Substitutions in an antibody Fv against a Nocardia DUF5655 protein

An arginine on a helix stood out at this site on the DUF5655 domain-containing protein from Nocardia: the starting antibody's heavy chain both packed around it and paired with its charge. All structures and binding effects described here were computed, and none was measured.

Target: MDERAVERLFADRPDALRLFRAFVPRIVELGGIGAEVMKTQVSFGADRKFAWLWPLPVSRGTPPDVLMLTLVTRSRFTDPLIRSAEQNRPGTWTLQVRITDESVIEHVLDAGWLDAAYDFGLGS

Starting design: VH: QVQLVQSGAEVKKPGASVKVSCKASGYTSDYDLYHWVRQAPGQGLEWMGRIFGLDGVTKYAPRLQDRVTMTRDTSTSTVYMELSSLRSEDTAVYYCARHNVLSSDNDEVWGQGTTVTVSS VL: DVVMTQSPLSLPVTLGQPASISCKSSQSLGSSEDQNLLNWFQQRPGQSPRRLIYKISTLASGVPDRFSGSGSGTDFTLKISRVEAEDVGVYYCMQDLKGLYTFGQGTRLEIK

Numbering runs sequentially along each chain. That arginine, target R21, met heavy D30, Y31 and L54, while the light chain lay against target G32, D47 and L122.

1. Heavy L54I with light K98S ranked level with the start, which remained the incumbent. Isoleucine rested on target R21 as leucine had. In CDR-L3, serine kept the hydrogen bond to target L30, which joined the two backbones and so apparently did not need lysine.

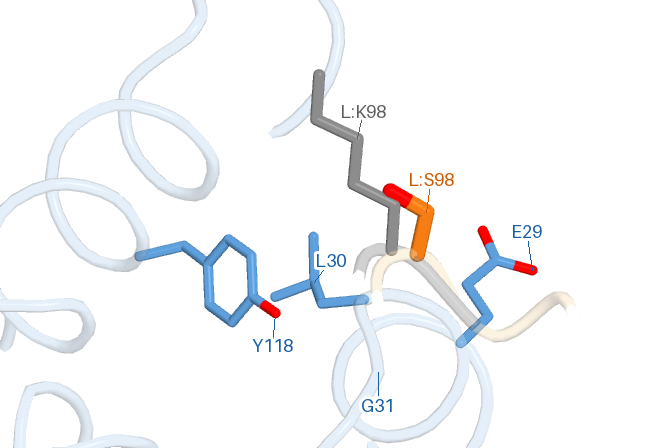
Light K98S is shown near target L30 and Y118, with the old side chain gray, the new one orange and target residues blue. The close-ups each come from a single predicted structure, whose polar contacts are dashed; the text goes by what most predictions agree on, which may be fewer bonds.

2. Heavy S103I was predicted to be harmless but no better. This CDR-H3 serine had only grazed target D2 and A35. Isoleucine packed against D2, though a hydrocarbon probably gained little from lying beside an acid.

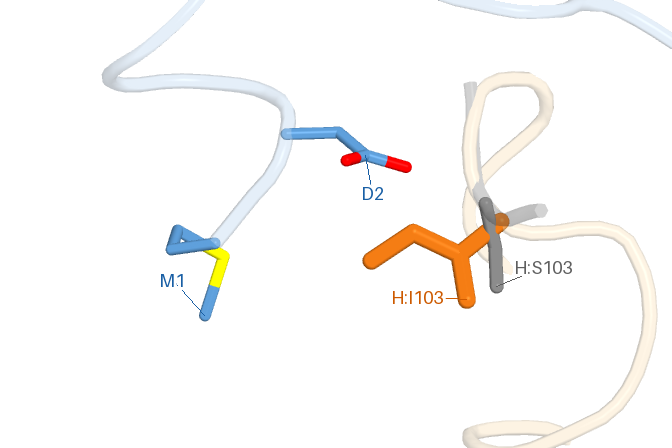
Heavy S103I is shown with target M1 and D2.

3. Light S31F and D34T left the ranking about the same. In CDR-L1, threonine replaced a like-charge encounter with target D47 by packing and hydrogen bonds, while light position 31 made no lasting contact as either residue. The contacts did not explain why the friendlier chemistry earned nothing.

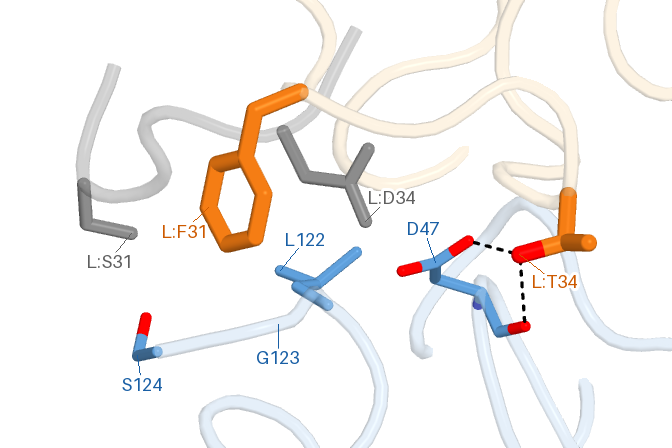
Light D34T and S31F appear with target D47 and L122, the old binder overlaid on the new pose.

4. Heavy Y31F plus S104V ranked far lower, and no reliable pose emerged. The CDR-H1 tyrosine had nestled against target E3, F20 and R21, whereas the serine had only skimmed target D2 and A35. Both substitutions removed a hydroxyl, and valine might also have distorted CDR-H3, so either could have been responsible.

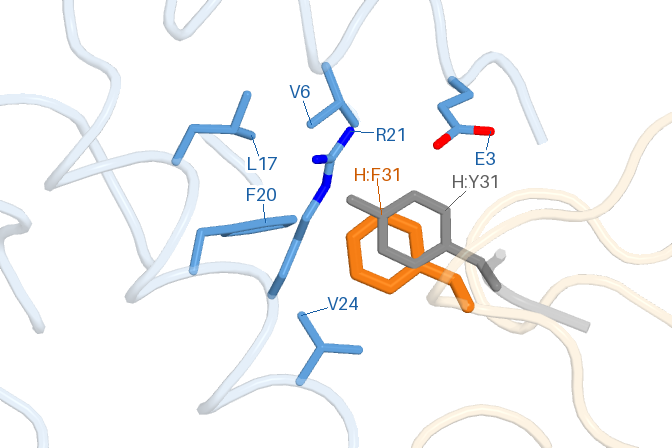
Heavy Y31F is drawn among target E3, F20, R21 and V24.

5. With heavy V57R and L102K, the candidate was expected to be a much weaker binder and could not be placed with confidence. Valine had brushed target E29, and leucine had lain loosely near target V6, F20, A35 and V37. Bringing a charge to that hydrophobic patch was a plausible cause, though the pair could not establish it.

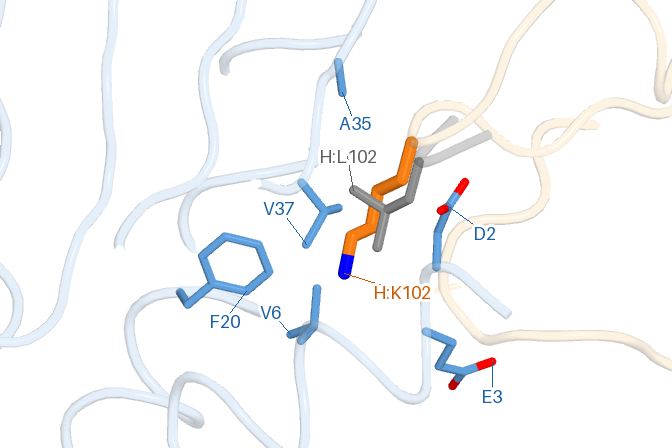
Heavy L102K, superimposed on the earlier design's pose, is shown near target V6, F20 and V37.

6. Light D34E and K98R ranked higher, and both entered the incumbent. The pose shifted. Arginine traded the backbone bond with target L30 for one to Y118, packed against Y118 and L122, and formed a salt bridge with D119. Light E34 only brushed target K49, and the repulsion with target D47 disappeared as light S31 and S32 hydrogen-bonded to that aspartate. Better charge matching in either loop could have contributed.

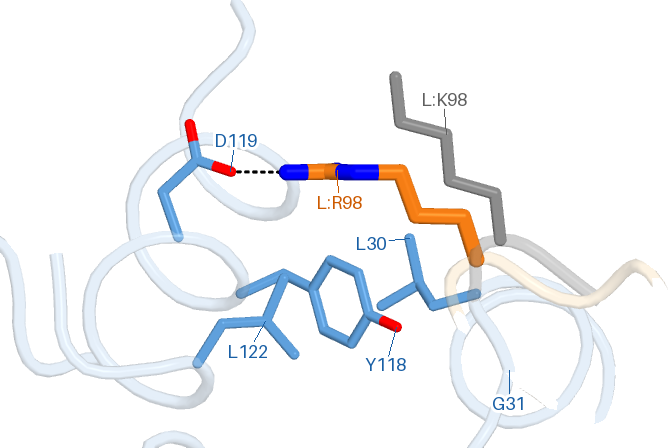
Light K98R is shown with target L30, Y118, D119 and L122.

7. Heavy D30Y and the reversion light E34D were together predicted to be harmful. Tyrosine escaped the like charge of target E3 but exchanged the salt bridge with R21 for packing. Light D34 made only glancing contact around target D47. The cost could have come from either chain.

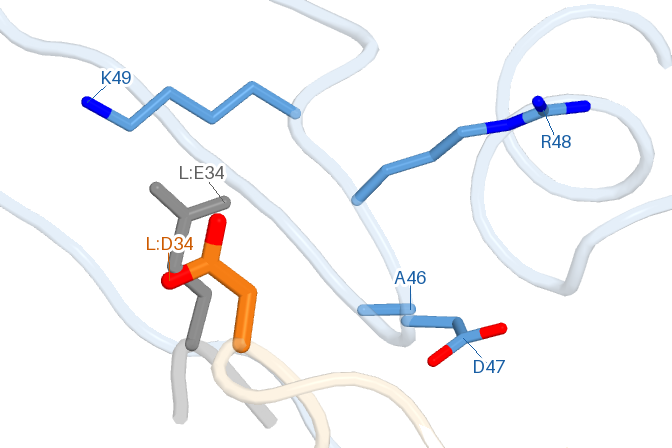
Light E34D appears beside target A46, D47, R48 and K49.

8. Heavy D30N with F52M ranked below the incumbent. Asparagine hydrogen-bonded to target E3 and gave up the R21 salt bridge, while methionine took over the contact with target P25. Light D96 also lost its packing against target G32. A flat ring often suits proline better than a flexible chain does, but neither substitution was isolated.

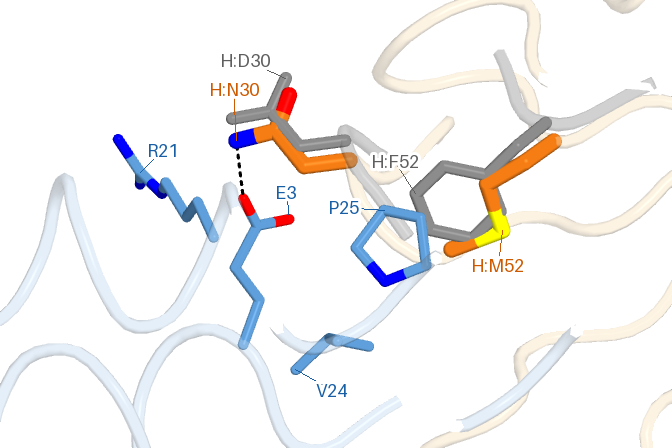
Heavy D30N and F52M are drawn with target E3, R21 and P25.

9. Heavy V57R and light Y101I gave an expected stronger binder, which became the incumbent. From CDR-H2, arginine formed a salt bridge with target E29, which valine had scarcely reached, and lay against target R26 despite their shared charge. Light position 101 had no stable target contact before or after, though an indirect effect remained possible. This result also pointed to heavy L102K as the likelier problem in candidate 5.

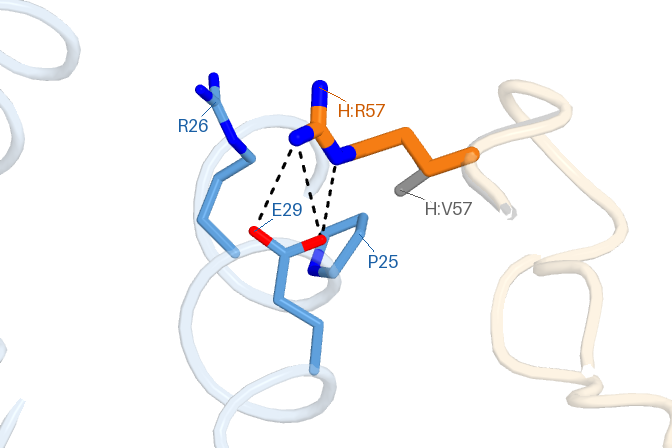
Heavy V57R is shown with target P25, R26 and E29.

10. Heavy D30L alone was predicted to be neutral. Leucine packed against target R21, shedding both the salt bridge and the repulsion from target E3, and heavy R50 gained a salt bridge with target E29. The R21 charge pair therefore looked replaceable, and its loss alone seemed a poor explanation for candidates 7 and 8.

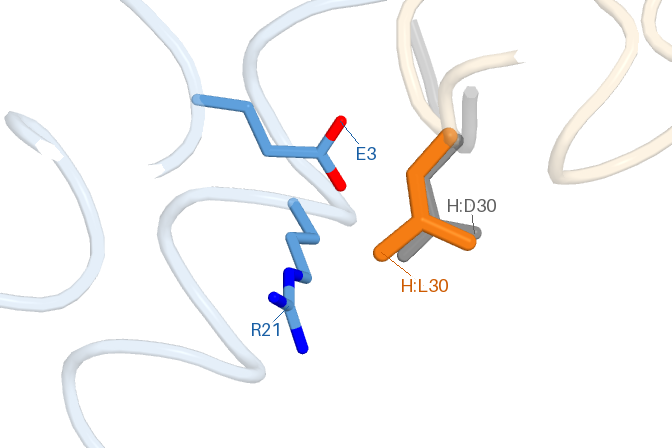
Heavy D30L appears with target E3 and R21.

11. Combining heavy D30Y with light R98N lowered the ranking. Tyrosine again leaned on target R21. Asparagine used its backbone to bond with target L30 and Y118, but lost arginine's packing on Y118 and its salt bridge with D119. That loss was a reasonable suspect, as was the tyrosine, which this candidate shared with candidate 7.

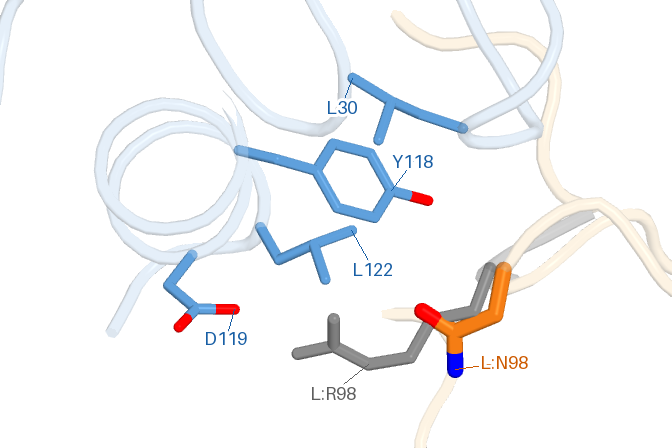
Light R98N is drawn near target L30, Y118 and D119.

12. Light Q35S ranked far higher and was carried forward. Glutamine had packed against target A46 and D47 and shared a backbone hydrogen bond with A46. Serine kept only the D47 contact, while neighboring light N36 took up the backbone bond and moved its packing from target G32 to I33 and A46. The smaller side chain probably let CDR-L1 settle more favorably against these target loops.

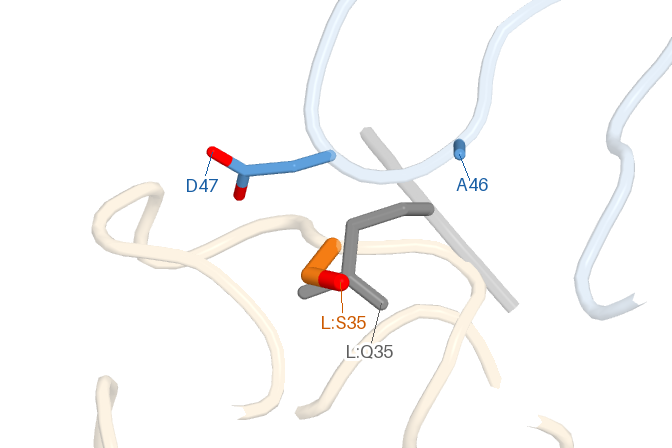
Light Q35S is shown beside target A46 and D47.

13. Heavy L33I and R50K made no clear difference to the ranking. Lysine lost arginine's packing against target E29 and the hydrogen bond to its backbone, and isoleucine lost a faint contact with target V28. Those interactions appeared to contribute little.

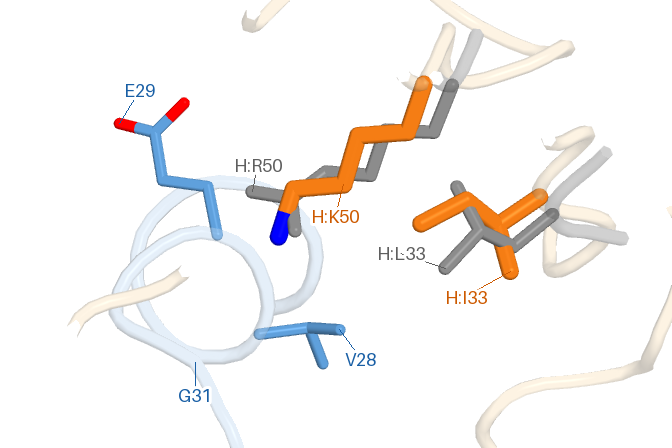
Heavy R50K and L33I appear with target V28, E29 and G31.

14. Heavy Y27K with light S31K was predicted to be harmless, without displacing the incumbent. Heavy position 27 went from skimming target E3 to sitting near the like charge of R4. Light K31 retained its backbone hydrogen bond to target D47, which suggested why a different side chain was tolerated.

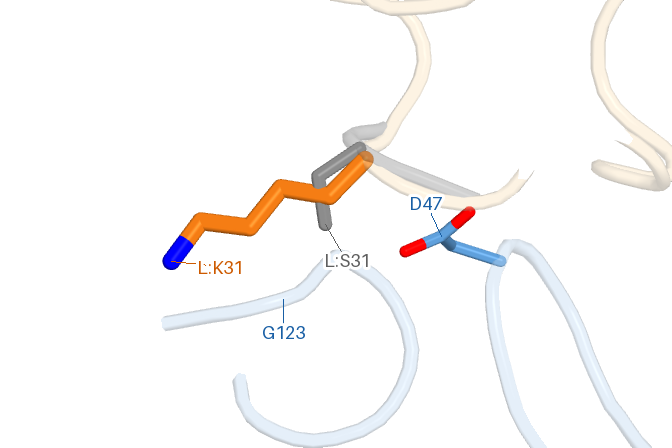
Light S31K is drawn with target D47 and G123.

15. Heavy R57L and light N36Y ranked alongside the incumbent. Leucine packed against target P25 and E29, giving up the salt bridge but also the repulsion from R26. Tyrosine preserved the backbone-to-backbone bond with target A46 and added packing on G34, while losing asparagine's other hydrogen bonds. New packing may have offset the polar losses.

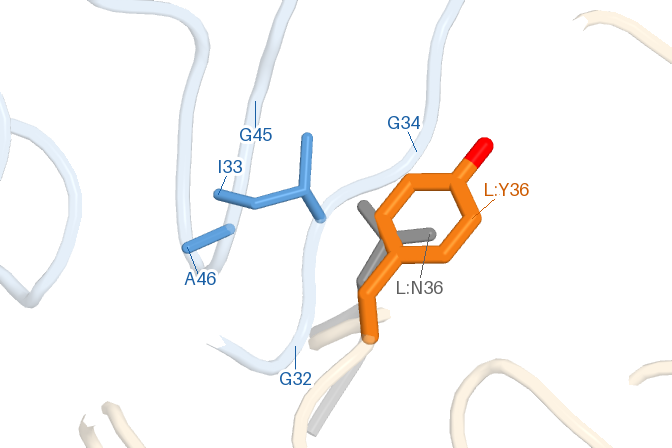
Light N36Y is shown among target I33, G34, G45 and A46.

16. For heavy S103G with light A60D, predicted binding was essentially unchanged. Neither original residue had held a steady target contact, and afterward only the glycine came within slight reach of target D2. Both seemed peripheral.

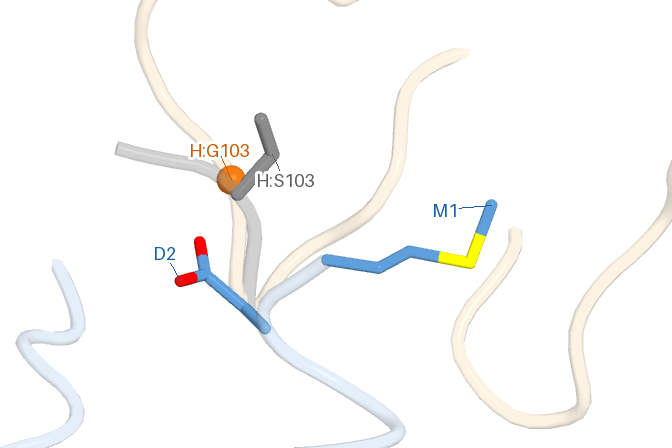
Heavy S103G appears near target M1 and D2.

17. Light S31E and S35G ranked about even with the incumbent. Both new residues hydrogen-bonded to target D47 through their backbones, as did light E33, which also brought a like charge close. Glycine's acceptance fitted the idea that a small residue suited light position 35.

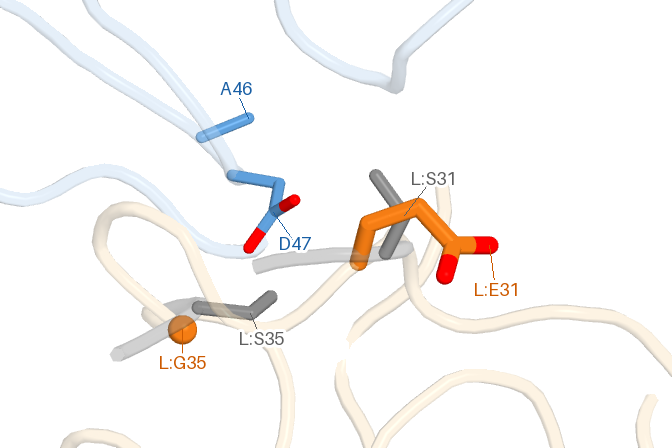
Light S35G and S31E are drawn with target A46 and D47.

The best design overall was candidate 12, which ranked far above the start and had a confidently predicted interface. It carried heavy V57R and light D34E, Q35S, K98R and Y101I.

Final design: VH: QVQLVQSGAEVKKPGASVKVSCKASGYTSDYDLYHWVRQAPGQGLEWMGRIFGLDGRTKYAPRLQDRVTMTRDTSTSTVYMELSSLRSEDTAVYYCARHNVLSSDNDEVWGQGTTVTVSS VL: DVVMTQSPLSLPVTLGQPASISCKSSQSLGSSEESNLLNWFQQRPGQSPRRLIYKISTLASGVPDRFSGSGSGTDFTLKISRVEAEDVGVYYCMQDLRGLITFGQGTRLEIK

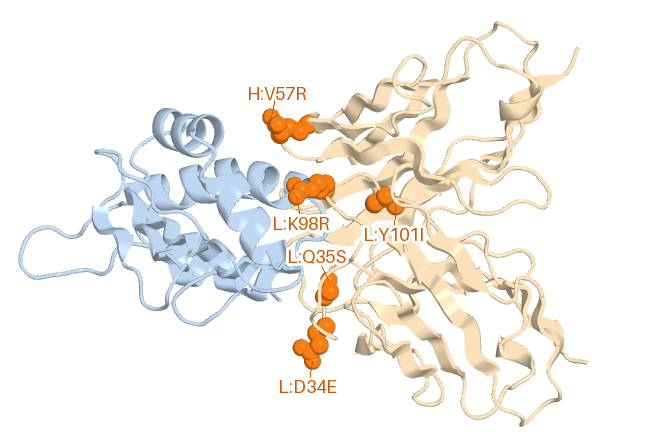
The final complex is shown with the target pale blue, the binder pale orange and side chains that differ from the start as orange spheres.

The predictions favored a light chain that followed the target's loops at G32, A46 and D47 with backbone hydrogen bonds, made by light positions 31, 32, 36 and 96. The clearest side-chain preference was for a small residue at light 35, where serine alone brought a large gain. Arginine at light 98, paired with target D119, and glutamate at light 34 were favored together, with their separate shares unresolved.

On the heavy chain, the favored design covered target F20, R21, P25 and V28 with aromatic or aliphatic residues at positions 31, 52, 54, 101 and 102. Heavy 57 appeared to suit a side chain that reached target E29, either arginine or leucine, and heavy 30 accepted aspartate or leucine against target R21.

The predictions argued most strongly against lysine at heavy 102, by inference, and against heavy Y31F combined with S104V. Tyrosine or asparagine at heavy 30, methionine at heavy 52, asparagine at light 98 and a return to aspartate at light 34 also warranted caution, although each ranked lower only as part of a pair.